A glutamate, set between a proline and a leucine in a short helix, marks the binding site on this glyoxalase from Bacteroidota. A loop runs from there into a second helix of mixed charged and hydrophobic residues. The binder is a nanobody of 124 residues. All structures and binding effects here are computed predictions, and none is an experimental finding.

Target: MIKGLFETHIEVSNMEEAIAFYSNILNLELAHIDHPRRIAFLWLTPAKKAMLGLWEKPSPIQKRHFAFQCDLEFIRDSAVSWLEKNDLKPYNFLNNGSAEPMVFAWMPAIAIYFDDPDGNSLEFISMLEGQGLPELGVINYVDWLKITETIQKPT

Starting nanobody: QVQLVESGGGLVQAGGSLKVSCAASGRTDSLTFMAWFRQAPGKEREFVSGITRKGRTLYADSVKGRFTISRDNTKNTVSLQMDSLKPEDTAVYYCAAIEPGRGSLSAPEDYQYWGQGTQVTVSS

This is the structural model for those sequences.
């Protein structure tokens, strides 16, 4: 049966610029370029476990959303400053003018968002330990820790 | 439409106890988190304690261990038992409620519904 999502594609307006973004900024490994169809395939970390395809299309492209699985510590402690250092604009799910990562209490997971050069919505996400609390909706991480009285471990 | 009404405030000596209650009426089925805030003269409202419909609790550090929040979903009431009261607990205590997906549970600007407040005065 199905064991997971192995590959998906997003549209980009310039394949060479997108390769530079996803490889040089996001540190994904270029695996292969299909020149006739203008698709660049990148390994997600760890390599050979999943792929992202960058499919060159004329502007305007169809914008899509997807999330990269990250370590909790990165999202909690570093992701906002890392995105800003790379001239990216972090935002949270509430889009409330803050870059604070927010918790989807139902999963549960912590996440932060940013856009690629074409406006595709990207996300860094990490699952949190413990029972989901869907009644809380989306809350900040400090409140999540206090209401669950748990110490989240790195994954 | 939701209305929140506080009761039970008063004057008490330091070291004493007091219980405040909040009755909710109207469309209360969406109120997944209810909270108490307090405001001392010249200060901003600060979070005191909150409770989910399922009984999970949150406390400000300054009241943890001294205050106990409880919720009766049948009567749509939330109560705050305040023990070991200190003069710095003197404030107007407000009941507040928030719907899911609002962000911070401790930020007063994220709460949609508020009561009128009840005065708690702790004398030294």

Numbering is sequential along each chain and follows no antibody scheme. Mutations are always in the binder, and residues numbered above 124 are always the target's.

At the start, the binder's CDR1 meets E135 and I147, and CDR2 rests on L133, K146 and I147. CDR3 pairs its backbone with V138 and sets L105 against I139 and D143.

## Trial 1: positions 32 and 100

The mutations are T to N at position 32 and P to Q at position 100. T32 packs on E135 and hydrogen bonds to its backbone, while P100 only grazes E135, L136 and G137.

The predicted change in binding is a large increase, and this becomes the running best. N32 keeps the packing without the hydrogen bond, and Q100 lies against G137. New backbone hydrogen bonds join the binder's G101 to L136 and V138, and its R102 to V138. Removing proline may free CDR3 to align with the target loop, though neither mutation is tested alone.

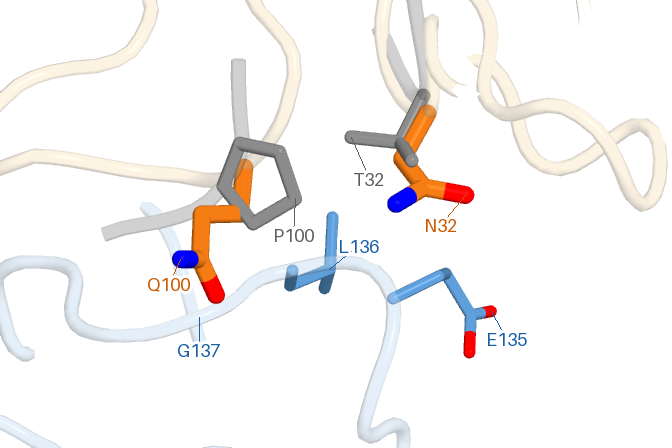
P100Q and T32N near the target's E135, L136 and G137, with old side chains gray, new ones orange and target residues blue. Dashes in these pictures mark polar contacts in a single prediction; the text counts only contacts that most of the models share.

## Trial 2: positions 32, 103 and 104

This trial changes N to S at position 32, G to A at position 103 and S to P at position 104. N32 rests on E135, G103 pairs with the backbones of V138 and N140, and S104 brushes N140 and D143.

With these mutations, predicted binding comes out far weaker than for the running best. No reliable pose emerges. Alanine and proline both restrict the backbone, which may disturb the pairing.

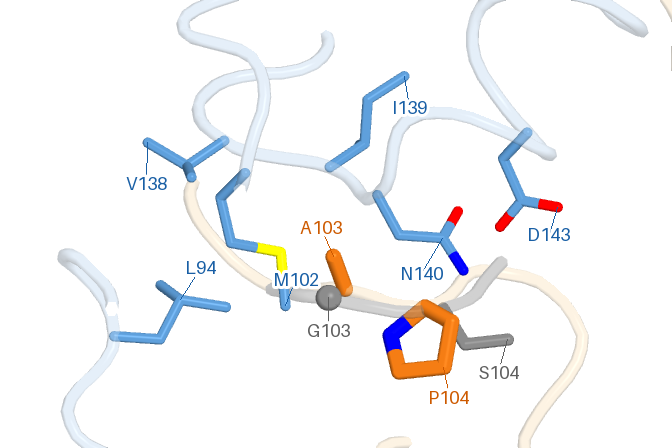
G103A and S104P beside the target's V138, I139, N140 and D143.

## Trial 3: positions 56 and 101

Here R goes to Y at position 56 and G to P at position 101. R56 packs on L133 and I147, and G101 makes backbone hydrogen bonds with L136 and V138.

The computed result is tighter binding, and both mutations carry forward. Y56 covers L133 and I151, a hydrophobic patch that plausibly suits a ring better than a charge. P101, lacking a backbone NH, keeps only the V138 bond but packs on L136. Elsewhere in the binder, T52 gains packing and a hydrogen bond with E135, L58 reaches I147, and R102 loses its V138 bond. The improved packing may outweigh the lost bonds.

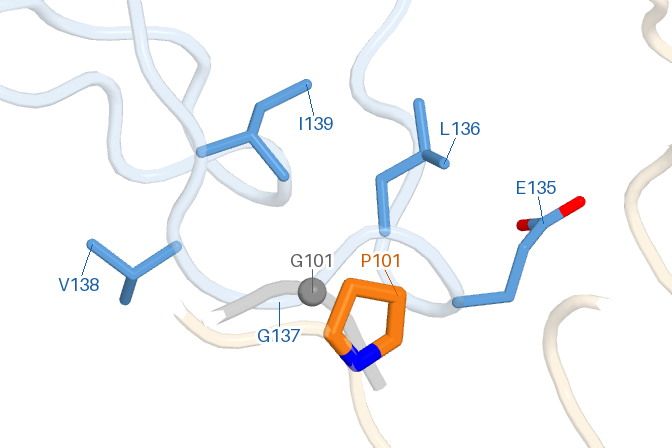
G101P against the target's E135 to I139.

## Trial 4: positions 103 and 104

The mutations are G to L at position 103 and S to H at position 104. G103 bonds to the backbones of V138 and N140, and S104 lightly touches N140 and D143.

Binding after this pair is predicted to be much weaker. The complex cannot be placed with confidence. Two bulky side chains may not fit where the chains run so close.

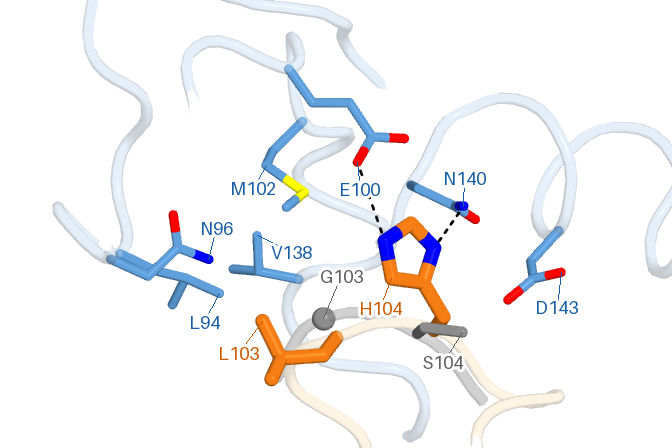
G103L and S104H near the target's V138, N140 and D143.

## Trial 5: positions 56, 58 and 100

This trial takes Y to G at position 56, L to Y at position 58 and Q to E at position 100. Y56 covers L133 and I151, and L58 covers K146 and I147. Q100 lies on G137 and hydrogen bonds to the backbone of P134.

Should the binder carry all three, its predicted affinity falls. G56 barely reaches the second helix, and E100 loses the P134 bond, probably because a carboxylate cannot donate to a carbonyl. Y58 adds packing and a hydrogen bond with D143, and the binder's F33 and T52 pack on I147, but these gains apparently do not compensate.

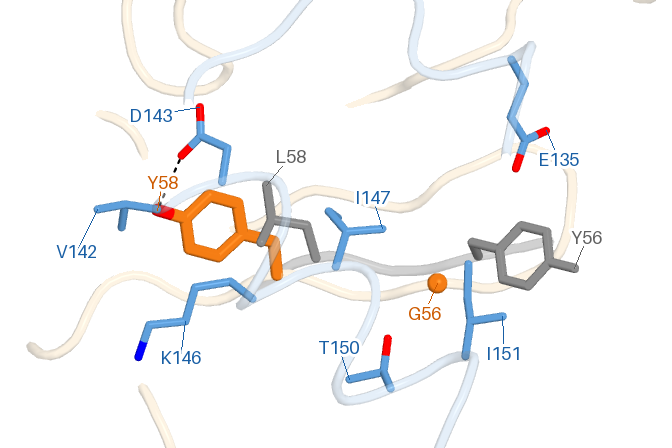
L58Y and Y56G facing the target's D143, K146, I147, T150 and I151.

## Trial 6: positions 101, 102 and 105

The mutations are P to R at position 101, R to T at position 102 and L to I at position 105. P101 engages L136 and V138, and R102 rests on the target's L94. L105 packs on I139 and D143, and its backbone bonds to D143.

This variant is predicted to be a far weaker binder than the running best. Its pose is uncertain. Three CDR3 contacts change together, so none can be singled out.

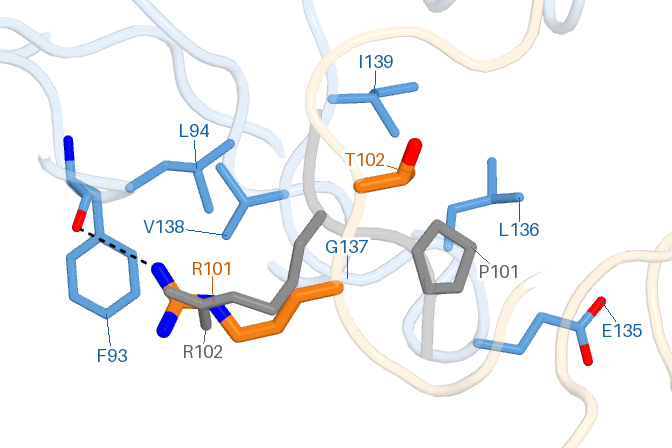
P101R and R102T near the target's L94, L136 and V138.

## Trial 7: positions 33 and 58

Here F goes to H at position 33 and L to Y at position 58. F33 just touches L136, and L58 packs on K146 and I147.

The predicted change in binding is a large decrease. H33 has no stable target contact, and Y58 keeps both of leucine's partners. Such small contact changes do not explain the drop.

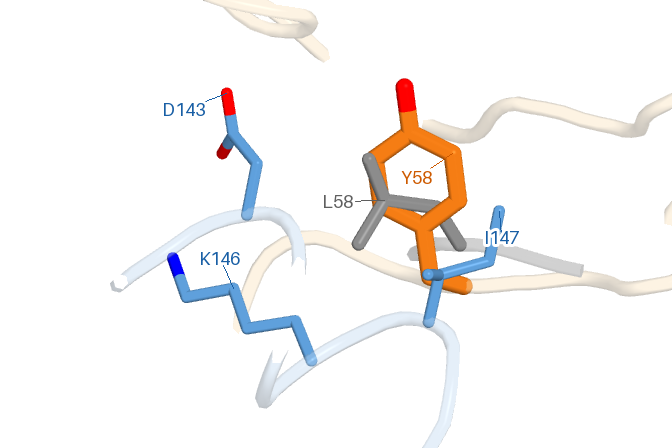
L58Y beside the target's D143, K146 and I147.

## Trial 8: positions 58 and 101

This trial changes L to P at position 58 and P to V at position 101. L58 lies on K146 and I147, while P101 packs on L136 and pairs with V138.

With both mutations, modelled binding comes out much weaker than for the running best. Yet P58 keeps its partners, and V101 adds a backbone bond to L136 and packing on I139. The binder's S104 also bonds to D143, although T52 stops packing on E135. The contacts offer little explanation, but proline may strain the strand leaving CDR2.

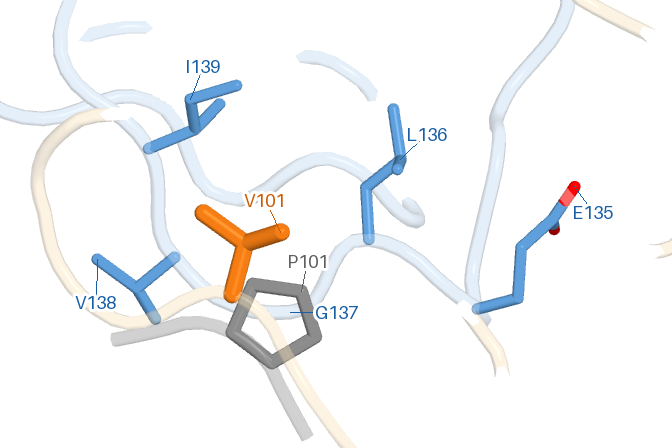
P101V along the target's E135 to I139.

## Trial 9: positions 58, 103 and 106

The mutations are L to W at position 58, G to L at position 103 and S to A at position 106. L58 packs on K146 and I147, G103 pairs with V138 and N140, and S106 grazes D143.

The computed result is far weaker binding. There is no dependable pose. As in trial 4, leucine at 103 may crowd the target loop, though tryptophan could also be too large.

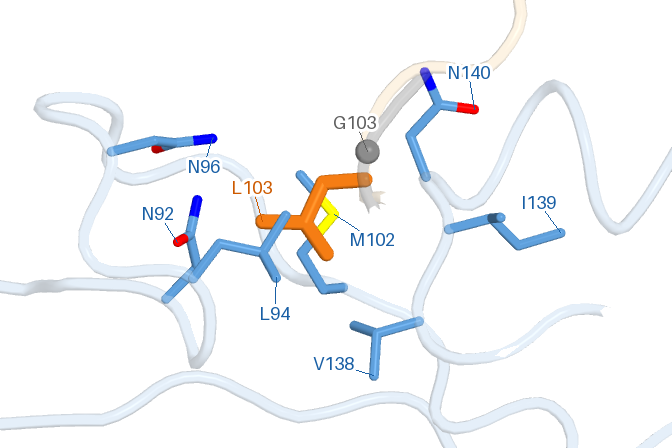
G103L near the target's V138, I139 and N140, with the variant superposed on the earlier design's pose.

## Trial 10: positions 103 and 104

Here G goes to K at position 103 and S to D at position 104. G103 holds its backbone bonds to V138 and N140, and S104 skims N140 and D143.

Binding after these mutations is predicted to be much weaker. Again the pose is unresolved. The binder's D104 may repel D143, but the thread shared with trials 2, 4 and 9 is the loss of glycine.

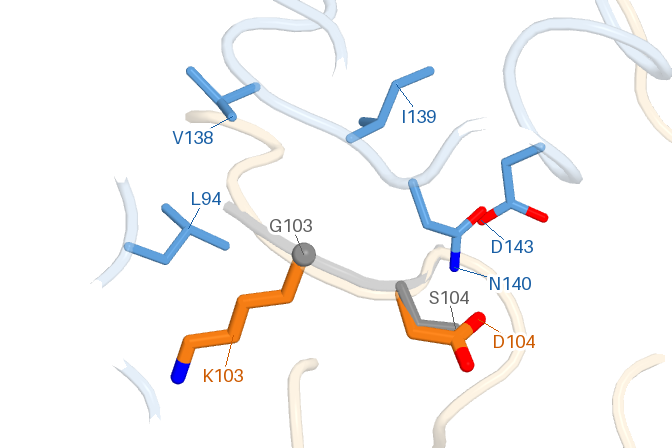
G103K and S104D near the target's V138, N140 and D143.

## Trial 11: positions 100 and 105

This trial takes Q to L at position 100 and L to R at position 105. Q100 contacts P134 and G137, and L105 contacts I139 and D143.

Should the binder carry this pair, its predicted affinity falls sharply. It adopts a different pose, with L100 on the target's W106 and R105 packing on the target's F93 and bonding to its backbone. Losing a hydrogen bond donor and a hydrophobic anchor together probably unseats CDR3.

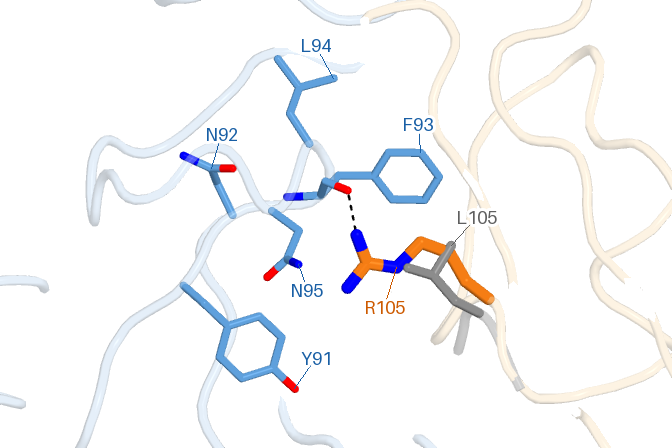
L105R near the target's Y91 to N95, with the earlier binder superposed on the variant's pose.

## Trial 12: positions 52 and 105

The mutations are T to V at position 52 and L to V at position 105. T52 hydrogen bonds to E135 and packs on it and L136. L105 spans I139 and D143.

This variant is expected to be a weaker binder than the running best. V52 keeps the packing but has no hydroxyl for E135. V105 holds D143 but falls short of I139, which the binder's P101 now touches. Either loss could account for the decline.

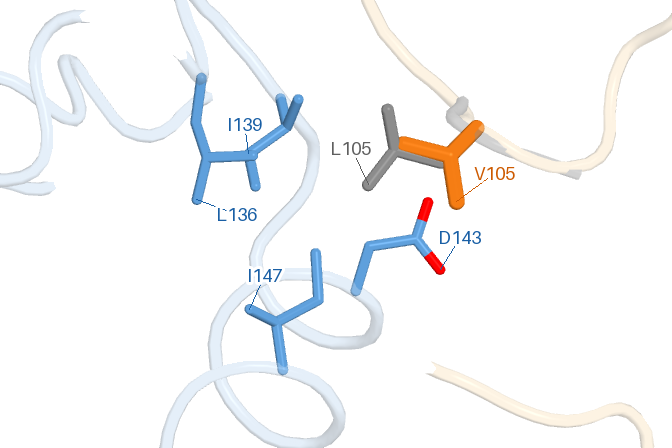
L105V among the target's L136, I139, D143 and I147.

## Trial 13: positions 52 and 104

Here T goes to V at position 52 and S to L at position 104. T52 packs on E135 and L136 and bonds to the glutamate, while S104 barely meets N140 and D143.

The predicted change in binding is a large decrease. V52 again forfeits the hydrogen bond. L104 packs on N140, but the binder's G103 loses its N140 bond and L58 leaves I147. The steeper fall than in trial 12 suggests that bulk at 104 adds its own cost.

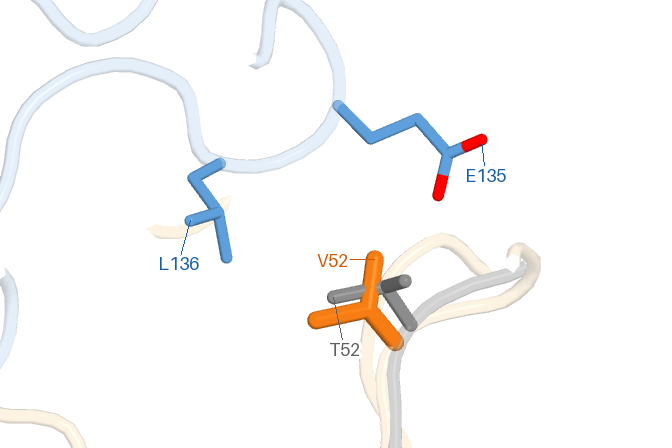
T52V beside the target's E135 and L136.

## Trial 14: positions 53, 57 and 110

This trial changes R to K at position 53, T to L at position 57 and D to I at position 110. T57 brushes I147 and T150, and the other two have no lasting target contact.

With these mutations, predicted binding comes out stronger than for the running best, and all three carry forward. L57 packs on T150, K53 grazes E135, and I110 stays clear of the target. The binder's G103 loses its N140 bond, so that bond appears dispensable. Leucine's longer reach is a plausible source of the gain, but is not isolated.

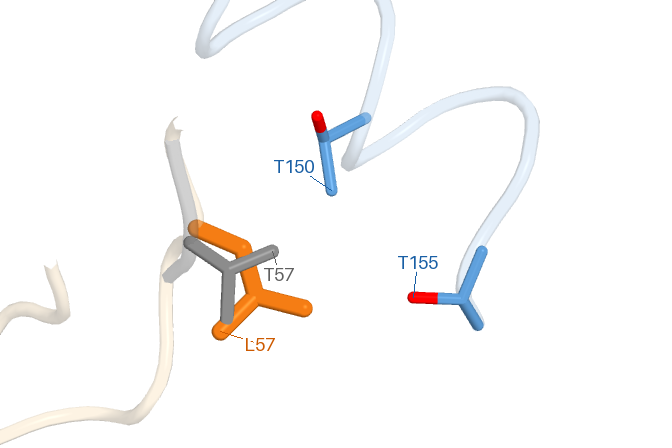
T57L near the target's T150 and T155.

## Trial 15: positions 33 and 56

The mutations are F to V at position 33 and Y to M at position 56. F33 lightly touches L136, and Y56 packs on L133 and I151.

The computed result is weaker binding. V33 still grazes L136, and M56 keeps L133 but trades I151 for I147. The binder's T52 also shifts to I147, abandoning E135 and L136. E135 gains a salt bridge from the binder's K54 and a backbone bond from N32, which seem not to make up for that rearrangement.

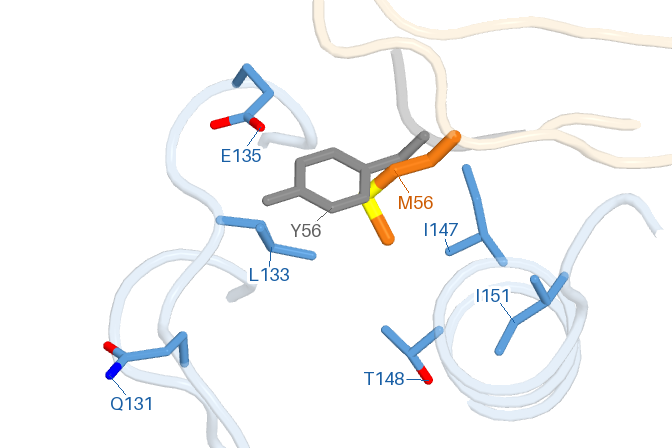
Y56M near the target's L133, I147 and I151.

## The best design

The best design comes from trial 14 and combines T32N, R53K, Y in place of R56, T57L, P100Q, G101P and D110I. It is predicted to bind far better than the starting nanobody, with a confidently modelled interface.

Final nanobody: QVQLVESGGGLVQAGGSLKVSCAASGRTDSLNFMAWFRQAPGKEREFVSGITKKGYLLYADSVKGRFTISRDNTKNTVSLQMDSLKPEDTAVYYCAAIEQPRGSLSAPEIYQYWGQGTQVTVSS

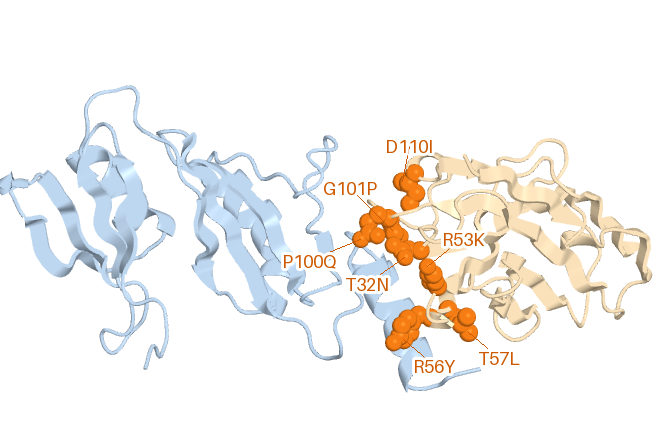
The whole final complex, with the target pale blue, the binder pale orange and side chains that differ from the start as orange spheres.

## What the target wants

The predictions favor a CDR3 that lies closely along the target loop, although every mutation is judged in combination with others. That means a hydrogen bond donor such as Q100 for the backbone of P134, P101 on L136, and backbone bonds from P101 and G103 to V138. The binder's R102 rests on the target's L94, and L105 has the length to span I139 and D143.

Around E135, they favor the hydroxyl of the binder's T52, supported by N32 packing and a backbone bond from K54. Toward the second helix they favor largely hydrophobic cover, with Y56 on L133 and I151, L57 on T150, and L58 on K146 and I147.

The main thing to avoid is replacing G103, since every such variant loses a reliable pose. Variants that replace S104, F33, L58 or L105, or remove the hydroxyl at 52, also fare worse in the predictions, sometimes despite gaining contacts.